Replacements in a nanobody modelled against a DUF5679 domain-containing protein

The target was a bacterial DUF5679 domain-containing protein: MPIQPDNPFTPQAAKRWIKIPQWAQEKILANVFCGKCLGSVPIILEKAEMRDRDLILMGTCNNCGKKICRVVEPE

The starting nanobody, numbered sequentially along its chain, was: QVQLQESGGGLVQPGGSLRLSCAASGDTSSILRMGWYRQSPGKQRELVATIYGSGYTQHVYSVKGRFTISRENAKNAWYLQMNSLKPEDTGVYYCHALFSDGSASWGQGTQVTVSS

Here is the predicted structure of the unmutated complex.
Amino acid sequence: MPIQPDNPFTPQAAKRWIKIPQWAQEKILANVFCGKCLGSVPIILEKAEMRDRDLILMGTCNNCGKKICRVVEPE
Amino acid sequence: QVQLQESGGGLVQPGGSLRLSCAASGDTSSILRMGWYRQSPGKQRELVATIYGSGYTQHVYSVKGRFTISRENAKNAWYLQMNSLKPEDTGVYYCHALFSDGSASWGQGTQVTVSS
């Protein structure tokens, strides 16, 4: 059977993400460092996964398109 | 269970337009994020645009100014307006929903072909 594409948010990352209030989610997404722009930019969020206890948000810079990520540590 | 159905795909000439629709069956109040993804043969499925429950939208760099994601709450429908289409936009377009319980689902896909 062919393998179907995985969910862009792993189940554990999704559960972690949905516990963050929407206003906080938007602040997190608006404030990601982009090494090409040399500053804080919005991330276009493409996928999410867990690395140990950290939530890793992965996507691209809203301003230049470079791949960037944001680590969200446990409360 | 909420099911997603895409429609609106087709064959269109370069420079043309299409509007894709994603209709959700069932209770859509649980959808926190809806996204449009696309996949060409032999490539990975990639994000095109996304809209959050708040109305916050994001479009990937390659489609900014050409594509617009939107939502019509009264119809439980999400749209992707695609203008100035290019051959590289060819692929199967899927909608993807992230739900409030952390689960997610994909639609079945609609083919978009940009060619003369």
């Amino acid at each position: 059977m062919p393998i179907q594409p995985d969910n862009p948010f792993t189940p554990q990352a999704a559960k972690r993400w949905i516990k963050i209030p929407q206003w906080a989610q938007e602040k997190i997404l608006a404030n990601v460092f982009c090494g090409k722009c040399l500053g804080s930019v919005p991330i276009i969020l493409e996928k999410a996964e867990m690395r140990d206890r950290d939530l890793i948000l992965m996507g691209t810079c809203n301003n230049c398109g470079k791949k960037i990520c944001r680590v969200v540590e446990p409360e | 269970q909420v099911q997603l159905q895409e429609s609106g795909g087709g064959l269109v000439q370069p420079g043309g337009s299409l509007r894709l629709s994603c209709a959700a069956s069932g209770d859509t109040s649980s959808i926190l994020r809806m996204g449009w993804y696309r996949q060409s043969p032999g490539k990975q499925r990639e994000l095109v645009a996304t809209i959050y429950g708040s109305g916050y939208t994001q479009h990937v760099y390659s489609v900014k100014g050409r594509f617009t994601i939107s939502r019509e709450n009264a119809k439980n429908a999400w749209y992707l307006q695609m203008n100035s289409l290019k051959p590289e936009d060819t692929g199967v377009y899927y909608c993807h929903a992230l739900f409030s319980d952390g689960s997610a689902s994909w639609g079945q896909g609609t083919q978009v072909t940009v060619s003369s």

All structures and changes in binding described here were computed predictions, not laboratory measurements.

Step 1. The starting nanobody, the first template, received R33I+Y52F+G53S+S100K. Binder Arg33 had rested against target Phe9 and hydrogen-bonded to the Leu45 backbone, Tyr52 had lain against target Leu29, and Gly53 and Ser100 had only grazed target Gln22 and Ile18, respectively. Predicted binding was essentially unchanged, so the template stayed. Ile33 and Phe52 preserved the packing, Ser53 formed a hydrogen bond to target Gln22, and binder Leu98 reached target Ala14. These gains may have offset the lost backbone bond.

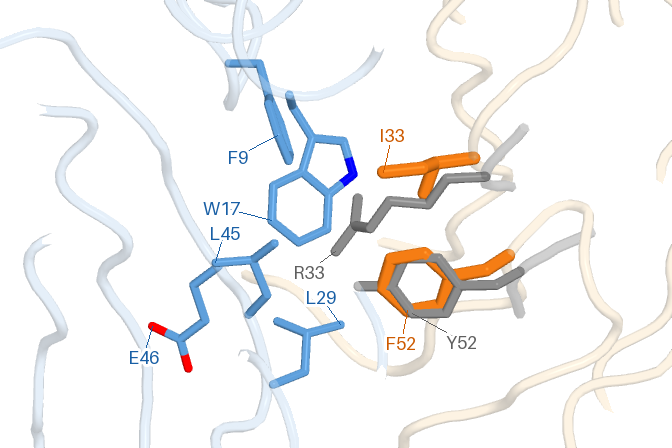
R33I and Y52F near target Phe9, Leu29 and Leu45, with old side chains in gray, new ones in orange and target residues in blue. Throughout, dashed lines are the polar contacts of just the one model drawn; only those that persist from model to model count as bonds in the text.

Step 2. Q58V+H96L replaced two polar binder residues. Gln58 had hydrogen-bonded to the backbone of target Ile43 and Leu45 while lying against Ile44, and His96 had bonded to target Asn7 and contacted Pro8. Predicted binding was much weaker, and no reliable complex emerged. Neither new side chain could form hydrogen bonds, a plausible cause, although the two effects were not separated.

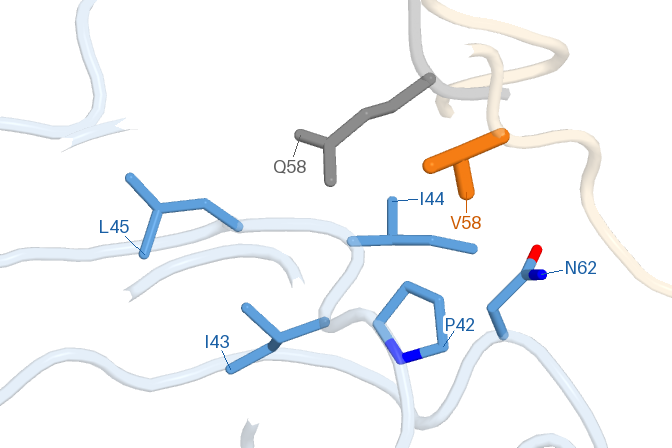
Q58V beside target Ile43, Ile44 and Leu45.

Step 3. In G53A+L98H+F99L+G102N, only Leu98 had been firmly engaged, against target Phe9. Gly53 had brushed target Gln22, Phe99 target Ile18, and Gly102 target Ala14, Lys15 and Ile18. The variant was far inferior by the score and could not be placed with confidence. A polar histidine may have suited the Phe9 ring poorly, or losing the glycines may have strained the loops.

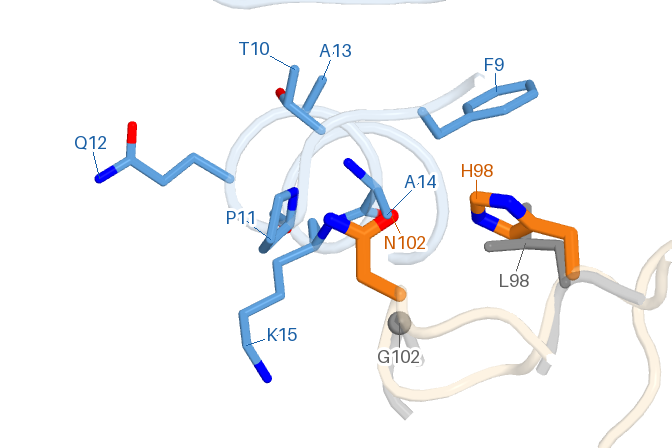
L98H and G102N laid onto the template's pose, near target Phe9, Ala14 and Lys15.

Step 4. Y52I+Q58Y altered the binder's CDR2 loop, where Tyr52 had met target Leu29 and Gln58 had bonded to the target strand at Ile43 and Leu45. Predicted binding was reduced. The nanobody adopted a different pose, with Tyr58 against target Ile44 and Asn62, and Ile52 just reaching target Ala30 and Pro42. Aromatic packing apparently did not make up for the lost backbone bonds and Leu29 contact.

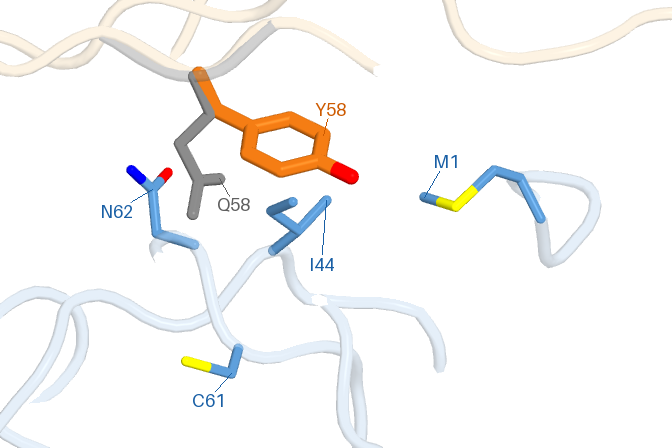
Q58Y near target Ile44 and Asn62, with the old binder laid onto the new pose.

Step 5. The single replacement S54F removed a serine that had hydrogen-bonded to target Glu26 and, through its backbone, to target Gln22. It was expected to hurt binding. The pose shifted, and Phe54 lay against target Glu26 and Ala30. A small hydroxyl group probably suited the acidic Glu26 better than a bulky ring that could not donate a hydrogen bond.

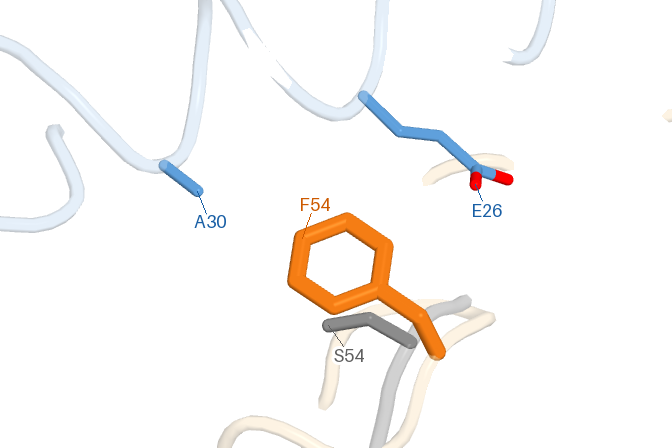
S54F near target Glu26 and Ala30, with the old binder laid onto the new pose.

Step 6. Q58Y+S100L changed the glutamine that had held the target strand and a serine that had skimmed target Ile18. Predicted binding fell sharply, leaving no dependable pose to inspect. As in step 4, tyrosine presumably could not reproduce the glutamine's backbone bonds, but no contacts were available to explain the larger loss here.

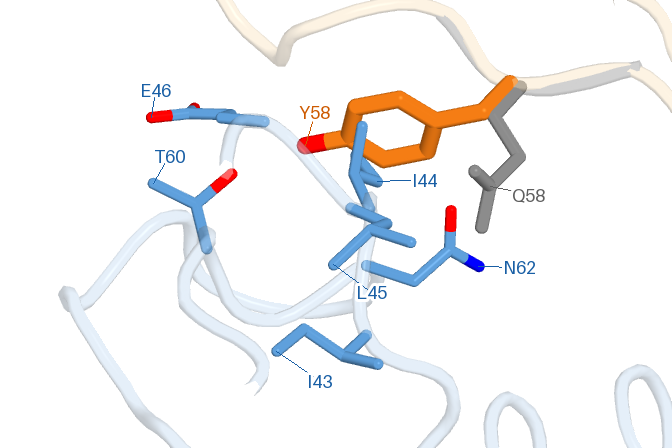
Q58Y laid onto the template's pose, beside target Ile43, Ile44 and Leu45.

Step 7. Y56M exchanged a ring that had rested on target Glu26 for a flexible side chain. The result was inferior by the score. Met56 made only glancing contact with target Ala30. Elsewhere, binder Gln58 lost its bond to the target Leu45 backbone, Tyr61 its packing against target Cys64, and Lys64 a bond to target Asn62. In this template, the tyrosine may have helped to seat the neighbouring stretch of the binder.

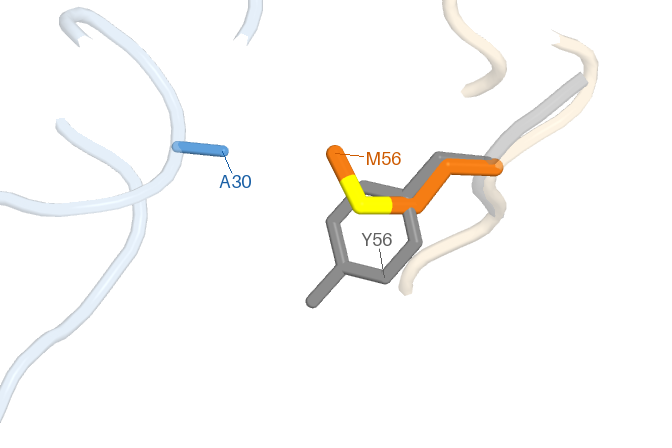
Y56M near target Ala30, with the old binder laid onto the new pose.

Step 8. Next came R33F+S54Y+H96M+L98Y. Binder Arg33 and Leu98 had both contacted target Phe9, while Arg33, Ser54 and His96 had hydrogen-bonded to target Leu45, Glu26 and Asn7, respectively. Predicted binding was greatly reduced, and the arrangement of the complex was uncertain. Removing polar partners while adding several rings was probably more than the interface could accommodate.

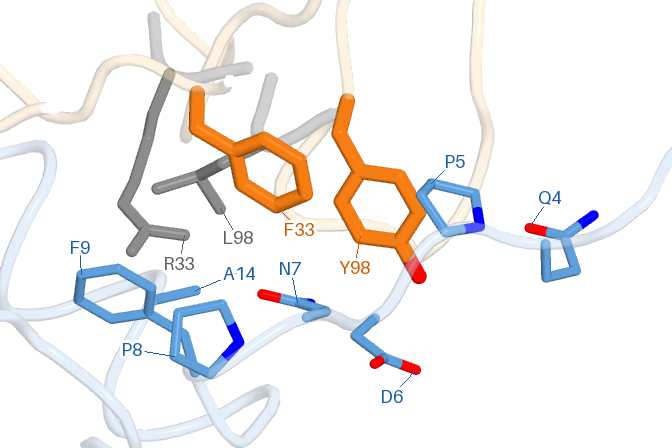
L98Y and R33F near target Asn7, Pro8, Phe9 and Ala14.

Step 9. L32E+Q58V replaced the leucine that had leaned on target Ile18 and the glutamine bonded to the target strand. This pair was expected to hurt binding severely, and it gave no trustworthy pose. A charge beside the nonpolar Ile18 could have been costly, although valine at 58 was also shared with the large loss in step 2.

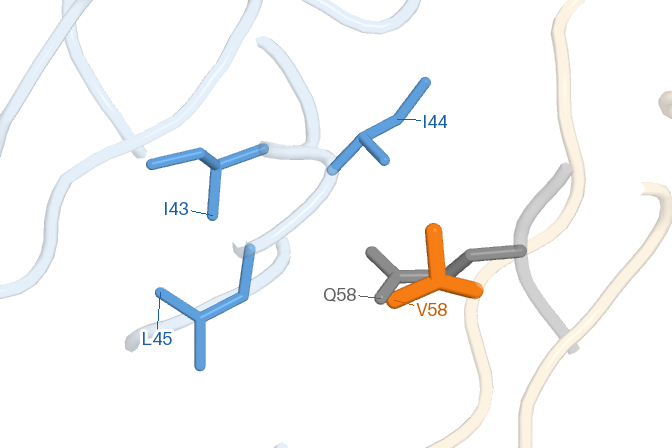
Q58V alongside target Ile43, Ile44 and Leu45.

Step 10. L32A+S54V+Q58N+H96D spanned the interface. Leu32 had touched target Ile18, Ser54 target Gln22 and Glu26, Gln58 the target strand, and His96 target Asn7 and Pro8. By the score, the variant was far inferior, and its placement was unresolved. Asparagine kept an amide at 58 but may have been too short to reach the strand, a possibility the other replacements left untested.

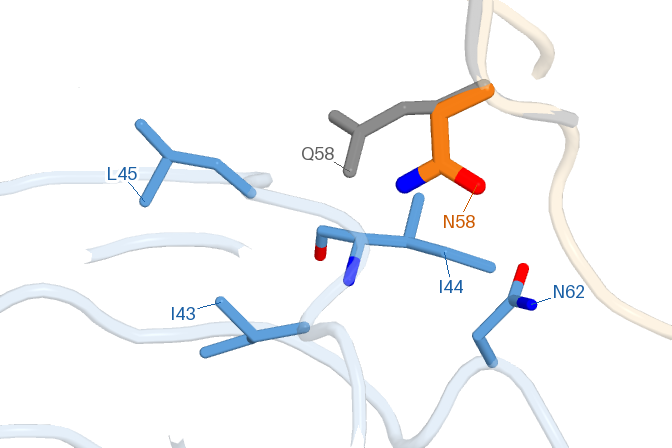
Q58N laid onto the template's pose, near target Ile43, Ile44 and Leu45.

Step 11. S54Q put a longer polar side chain in place of the serine bonded to target Gln22 and Glu26. Predicted binding was much weaker, with no convincing pose. Because this replacement stood alone, it showed that polarity was not enough at this position. Together with step 5, it suggested that serine's short reach mattered so close to the target helix.

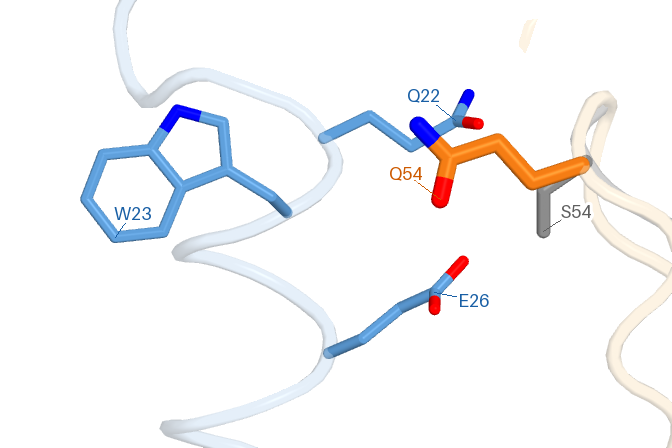
S54Q laid onto the template's pose, near target Gln22, Trp23 and Glu26.

Step 12. L32H+R33I+S100F+G102S changed CDR1 and CDR3 together. Leu32 had contacted target Ile18, and Arg33 target Phe9 and Leu45. Ser100 and Gly102 had lightly touched the target helix around Ala14 to Ile18. Predicted binding improved, and this variant became the template. His32 hydrogen-bonded to target Gln25, and Ser102 settled against target Ala14 and Lys15. Ile33 and Phe100 made only faint contacts, and binder Tyr61 lost its packing on target Asn63. His32 and Ser102 were plausible contributors, but neither was tested alone.

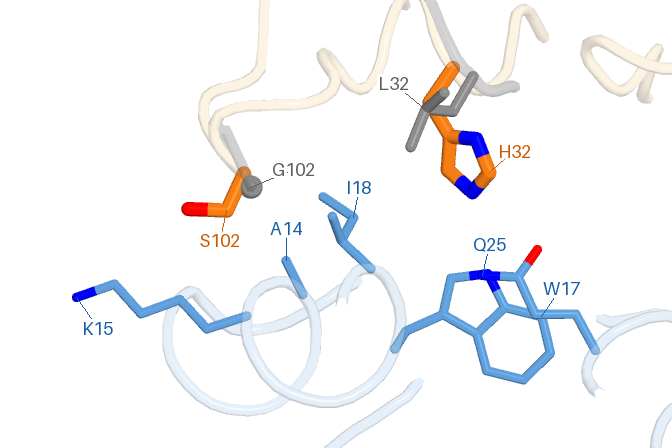
G102S and L32H near target Ala14, Lys15, Ile18 and Gln25.

Step 13. The new template received Y52I+S54Y+Q58L+F100W. Tyr52 had lain on target Leu29, Ser54 and Gln58 had bonded to target Glu26 and the strand backbone, and Phe100 had grazed target Ile18. The set was expected to hurt binding greatly, and no clear pose was found. Losing the polar side chains at 54 and 58 was a likely cause, consistent with earlier steps.

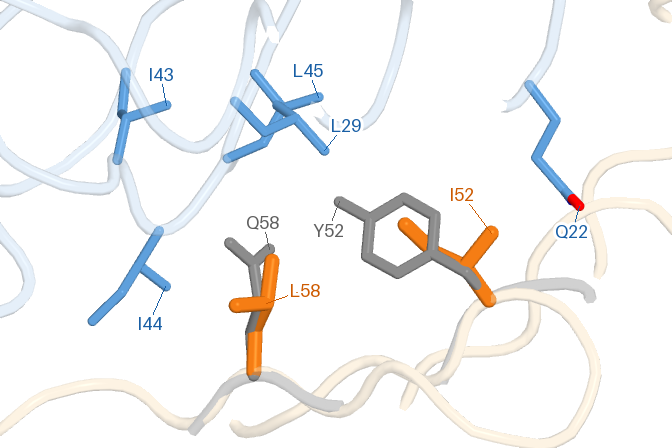
Q58L and Y52I laid onto the template's pose, near target Leu29, Ile43, Ile44 and Leu45.

Step 14. G53S+Y56M involved two residues that were only loosely engaged in this template, Gly53 near target Gln22 and Tyr56 near target Leu29 and Pro42. Predicted binding was stronger, and both replacements were carried forward. Ser53 hydrogen-bonded to target Gln22, Met56 lay along target Glu26, and binder His32 gained a bond to target Trp17. Y56M alone had been unfavourable in step 7, and G53S had belonged to a neutral set in step 1. Their value therefore seemed to depend on each other or on the replacements from step 12.

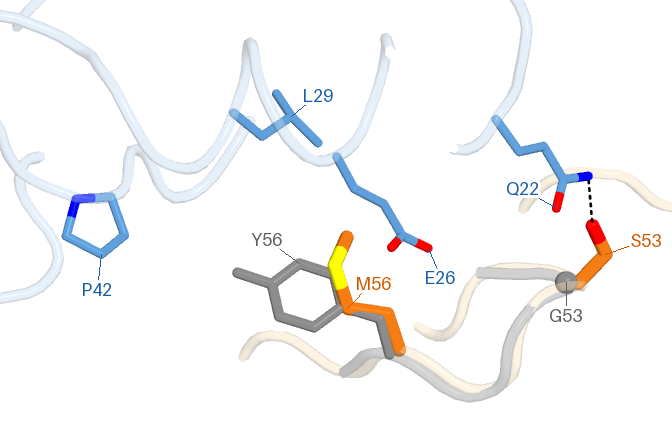
Y56M and G53S near target Gln22, Glu26, Leu29 and Pro42.

Step 15. H32L+I33M+Y52F+S102G included a return to the starting residues at 32 and 102. His32 had bonded to target Trp17 and Gln25, Ile33 had brushed target Phe9 and Trp17, Tyr52 had met target Leu29, and Ser102 had rested on target Ala14 and Lys15. The variant was far inferior by the score. Leu32, Met33 and Phe52 packed against target Ile18, Phe9 and Leu29, respectively, but Gly102 kept only light contact, and binder Arg45 lost a bond to target Gln4. Nonpolar packing apparently could not replace what His32 and Ser102 had supplied.

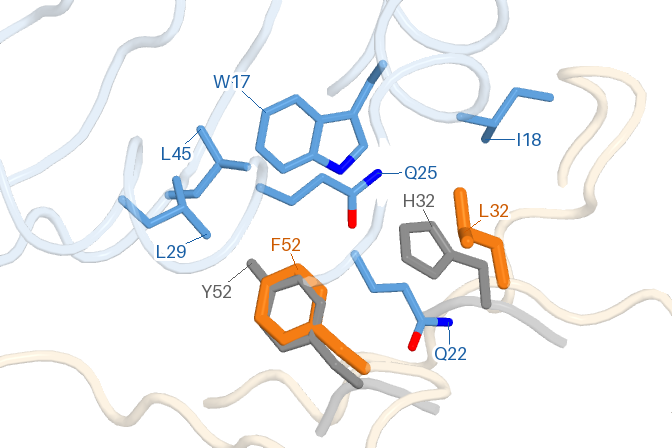
H32L and Y52F near target Trp17, Ile18, Gln25 and Leu29.

Step 16. S102W placed a large ring where serine had fitted against target Ala14 and Lys15. Predicted binding was sharply reduced. Trp102 contacted the same residues, and binder Leu98 gained packing on target Ala14. However, binder His32, Arg45 and Trp106 lost their hydrogen bonds to target Trp17, Gln4 and Asn7, respectively. The added bulk may have nudged the partners out of alignment, preserving local contact at the expense of bonds elsewhere.

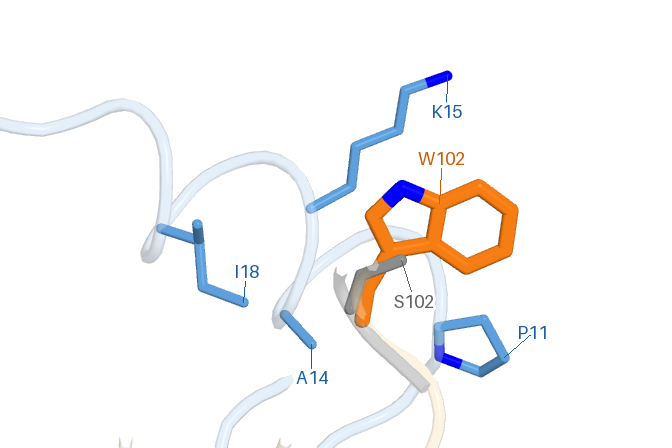
S102W near target Pro11, Ala14, Lys15 and Ile18.

Step 17. Q58W+H59F+H96M+A104N followed. Gln58 had bonded to the target strand, His59 had skimmed target Ile44, His96 had engaged target Asn7 and Pro8, and Ala104 had sat against that same asparagine. Predicted binding was far weaker. In an altered pose, Trp58 lay against target Ile44 and Asn62, and Asn104 stayed on target Asn7, while Phe59 and Met96 had no consistent partner. The loss of hydrogen bonds at 58 and 96 again offered a likely explanation.

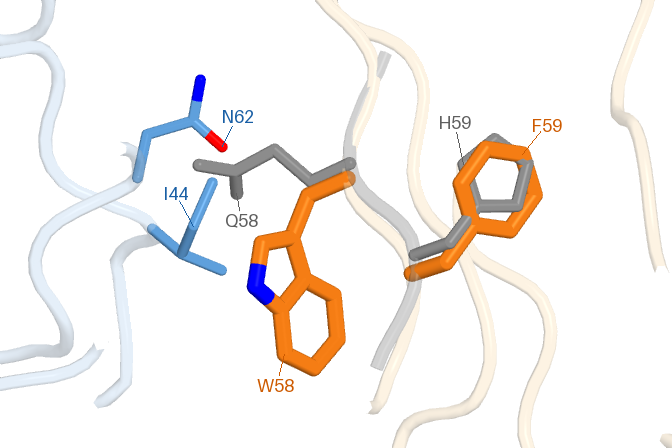
Q58W and H59F near target Ile44 and Asn62, with the old binder laid onto the new pose.

Step 18. T28I changed a CDR1 threonine that had made no lasting contact with the target. The variant was superior by the score and became the template. Ile28 likewise had no steady partner, although binder Leu98 gained packing on target Ala14 and Arg45 lost its bond to target Gln4. The contacts did not explain the gain, which may have come indirectly from the shape of the loop.

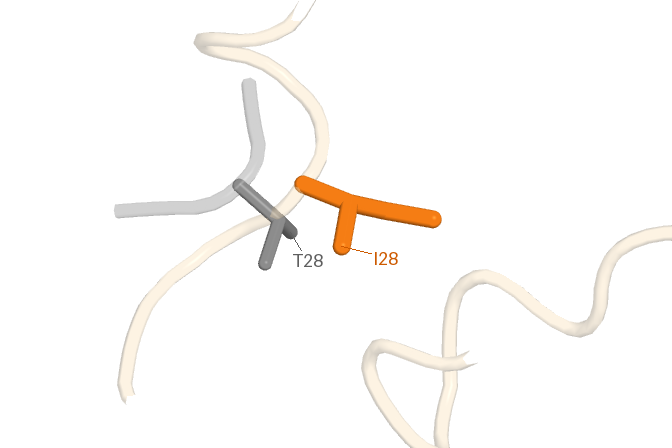
T28I, with no target residue close enough to be drawn.

Step 19. H32F+Y52L+F100Y+S102G was made on that template. His32 had bonded to target Trp17, and Ser102 had rested on target Ala14 and Lys15. Tyr52 had only grazed target Leu29 and Leu45, and Phe100 target Ile18. The combination was expected to hurt binding badly and was not kept. Phe32 lay against target Trp17 and Gln25 without a hydrogen bond, and the other new residues made only marginal contacts. Binder His96 and Trp106 lost their bonds to target Asn7, and Leu98 its packing on target Ile18. As in step 15, removing His32 and Ser102 together was a plausible cause.

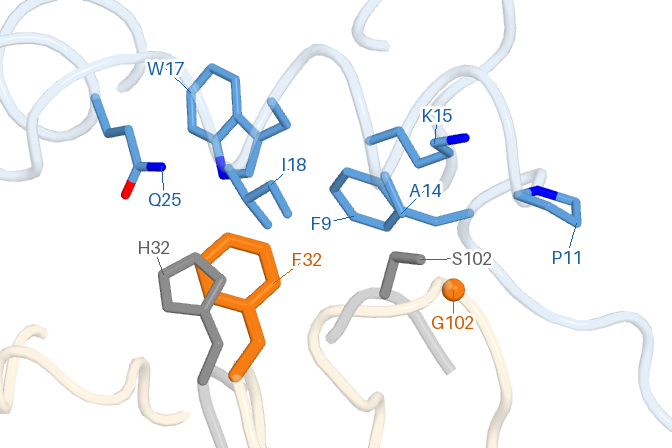
H32F and S102G near target Ala14, Lys15, Trp17 and Gln25.

The best design overall came from step 18 and carried T28I+L32H+R33I+G53S+Y56M+S100F+G102S. Its predicted binding was much stronger than that of the starting nanobody, and its interface was modelled with confidence.

Its sequence was: QVQLQESGGGLVQPGGSLRLSCAASGDISSIHIMGWYRQSPGKQRELVATIYSSGMTQHVYSVKGRFTISRENAKNAWYLQMNSLKPEDTGVYYCHALFFDSSASWGQGTQVTVSS

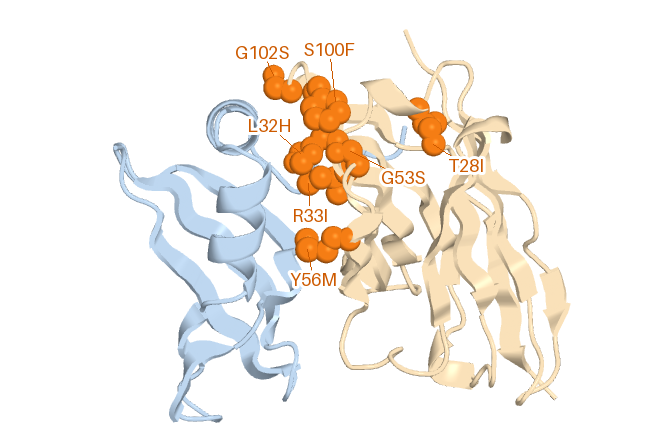
The whole final complex, with the target in pale blue, the binder in pale orange and the side chains that differ from the start as orange spheres.

The predictions favoured a binder with well-placed hydrogen bonds to three parts of this target. At the target strand, they favoured glutamine at binder position 58, whose amide reached the backbone of Ile43 and Leu45. Every variant that replaced it was inferior by the score, though each also carried other changes. Nearby, binder Leu47 met target Glu46, Tyr61 covered target Asn63 to Gly65, and Lys64 bonded to target Asn62.

At the target's N-terminal loop, the favoured arrangement combined hydrogen bonds from binder His96 and Trp106 to target Asn7 with close packing. Binder Tyr37, Arg45 and Trp106 met the target prolines, Ala104 sat against target Asn7, and the aliphatic Leu98 bridged target Phe9, Ala14 and Ile18.

Along the target helices, the predictions preferred mostly compact polar side chains: binder His32 toward target Trp17, Ser53 toward Gln22, Ser54 toward Glu26, and Ser102 against Ala14 and Lys15. Single replacements supported the serines at 54 and 102 most directly. Methionine at binder position 56 was favoured only in combination, and isoleucine at 28 without any steady contact. The predictions argued against enlarging Ser54, putting a bulky ring at 102, or trading the hydrogen bonds at 32, 58 and 96 for nonpolar surface.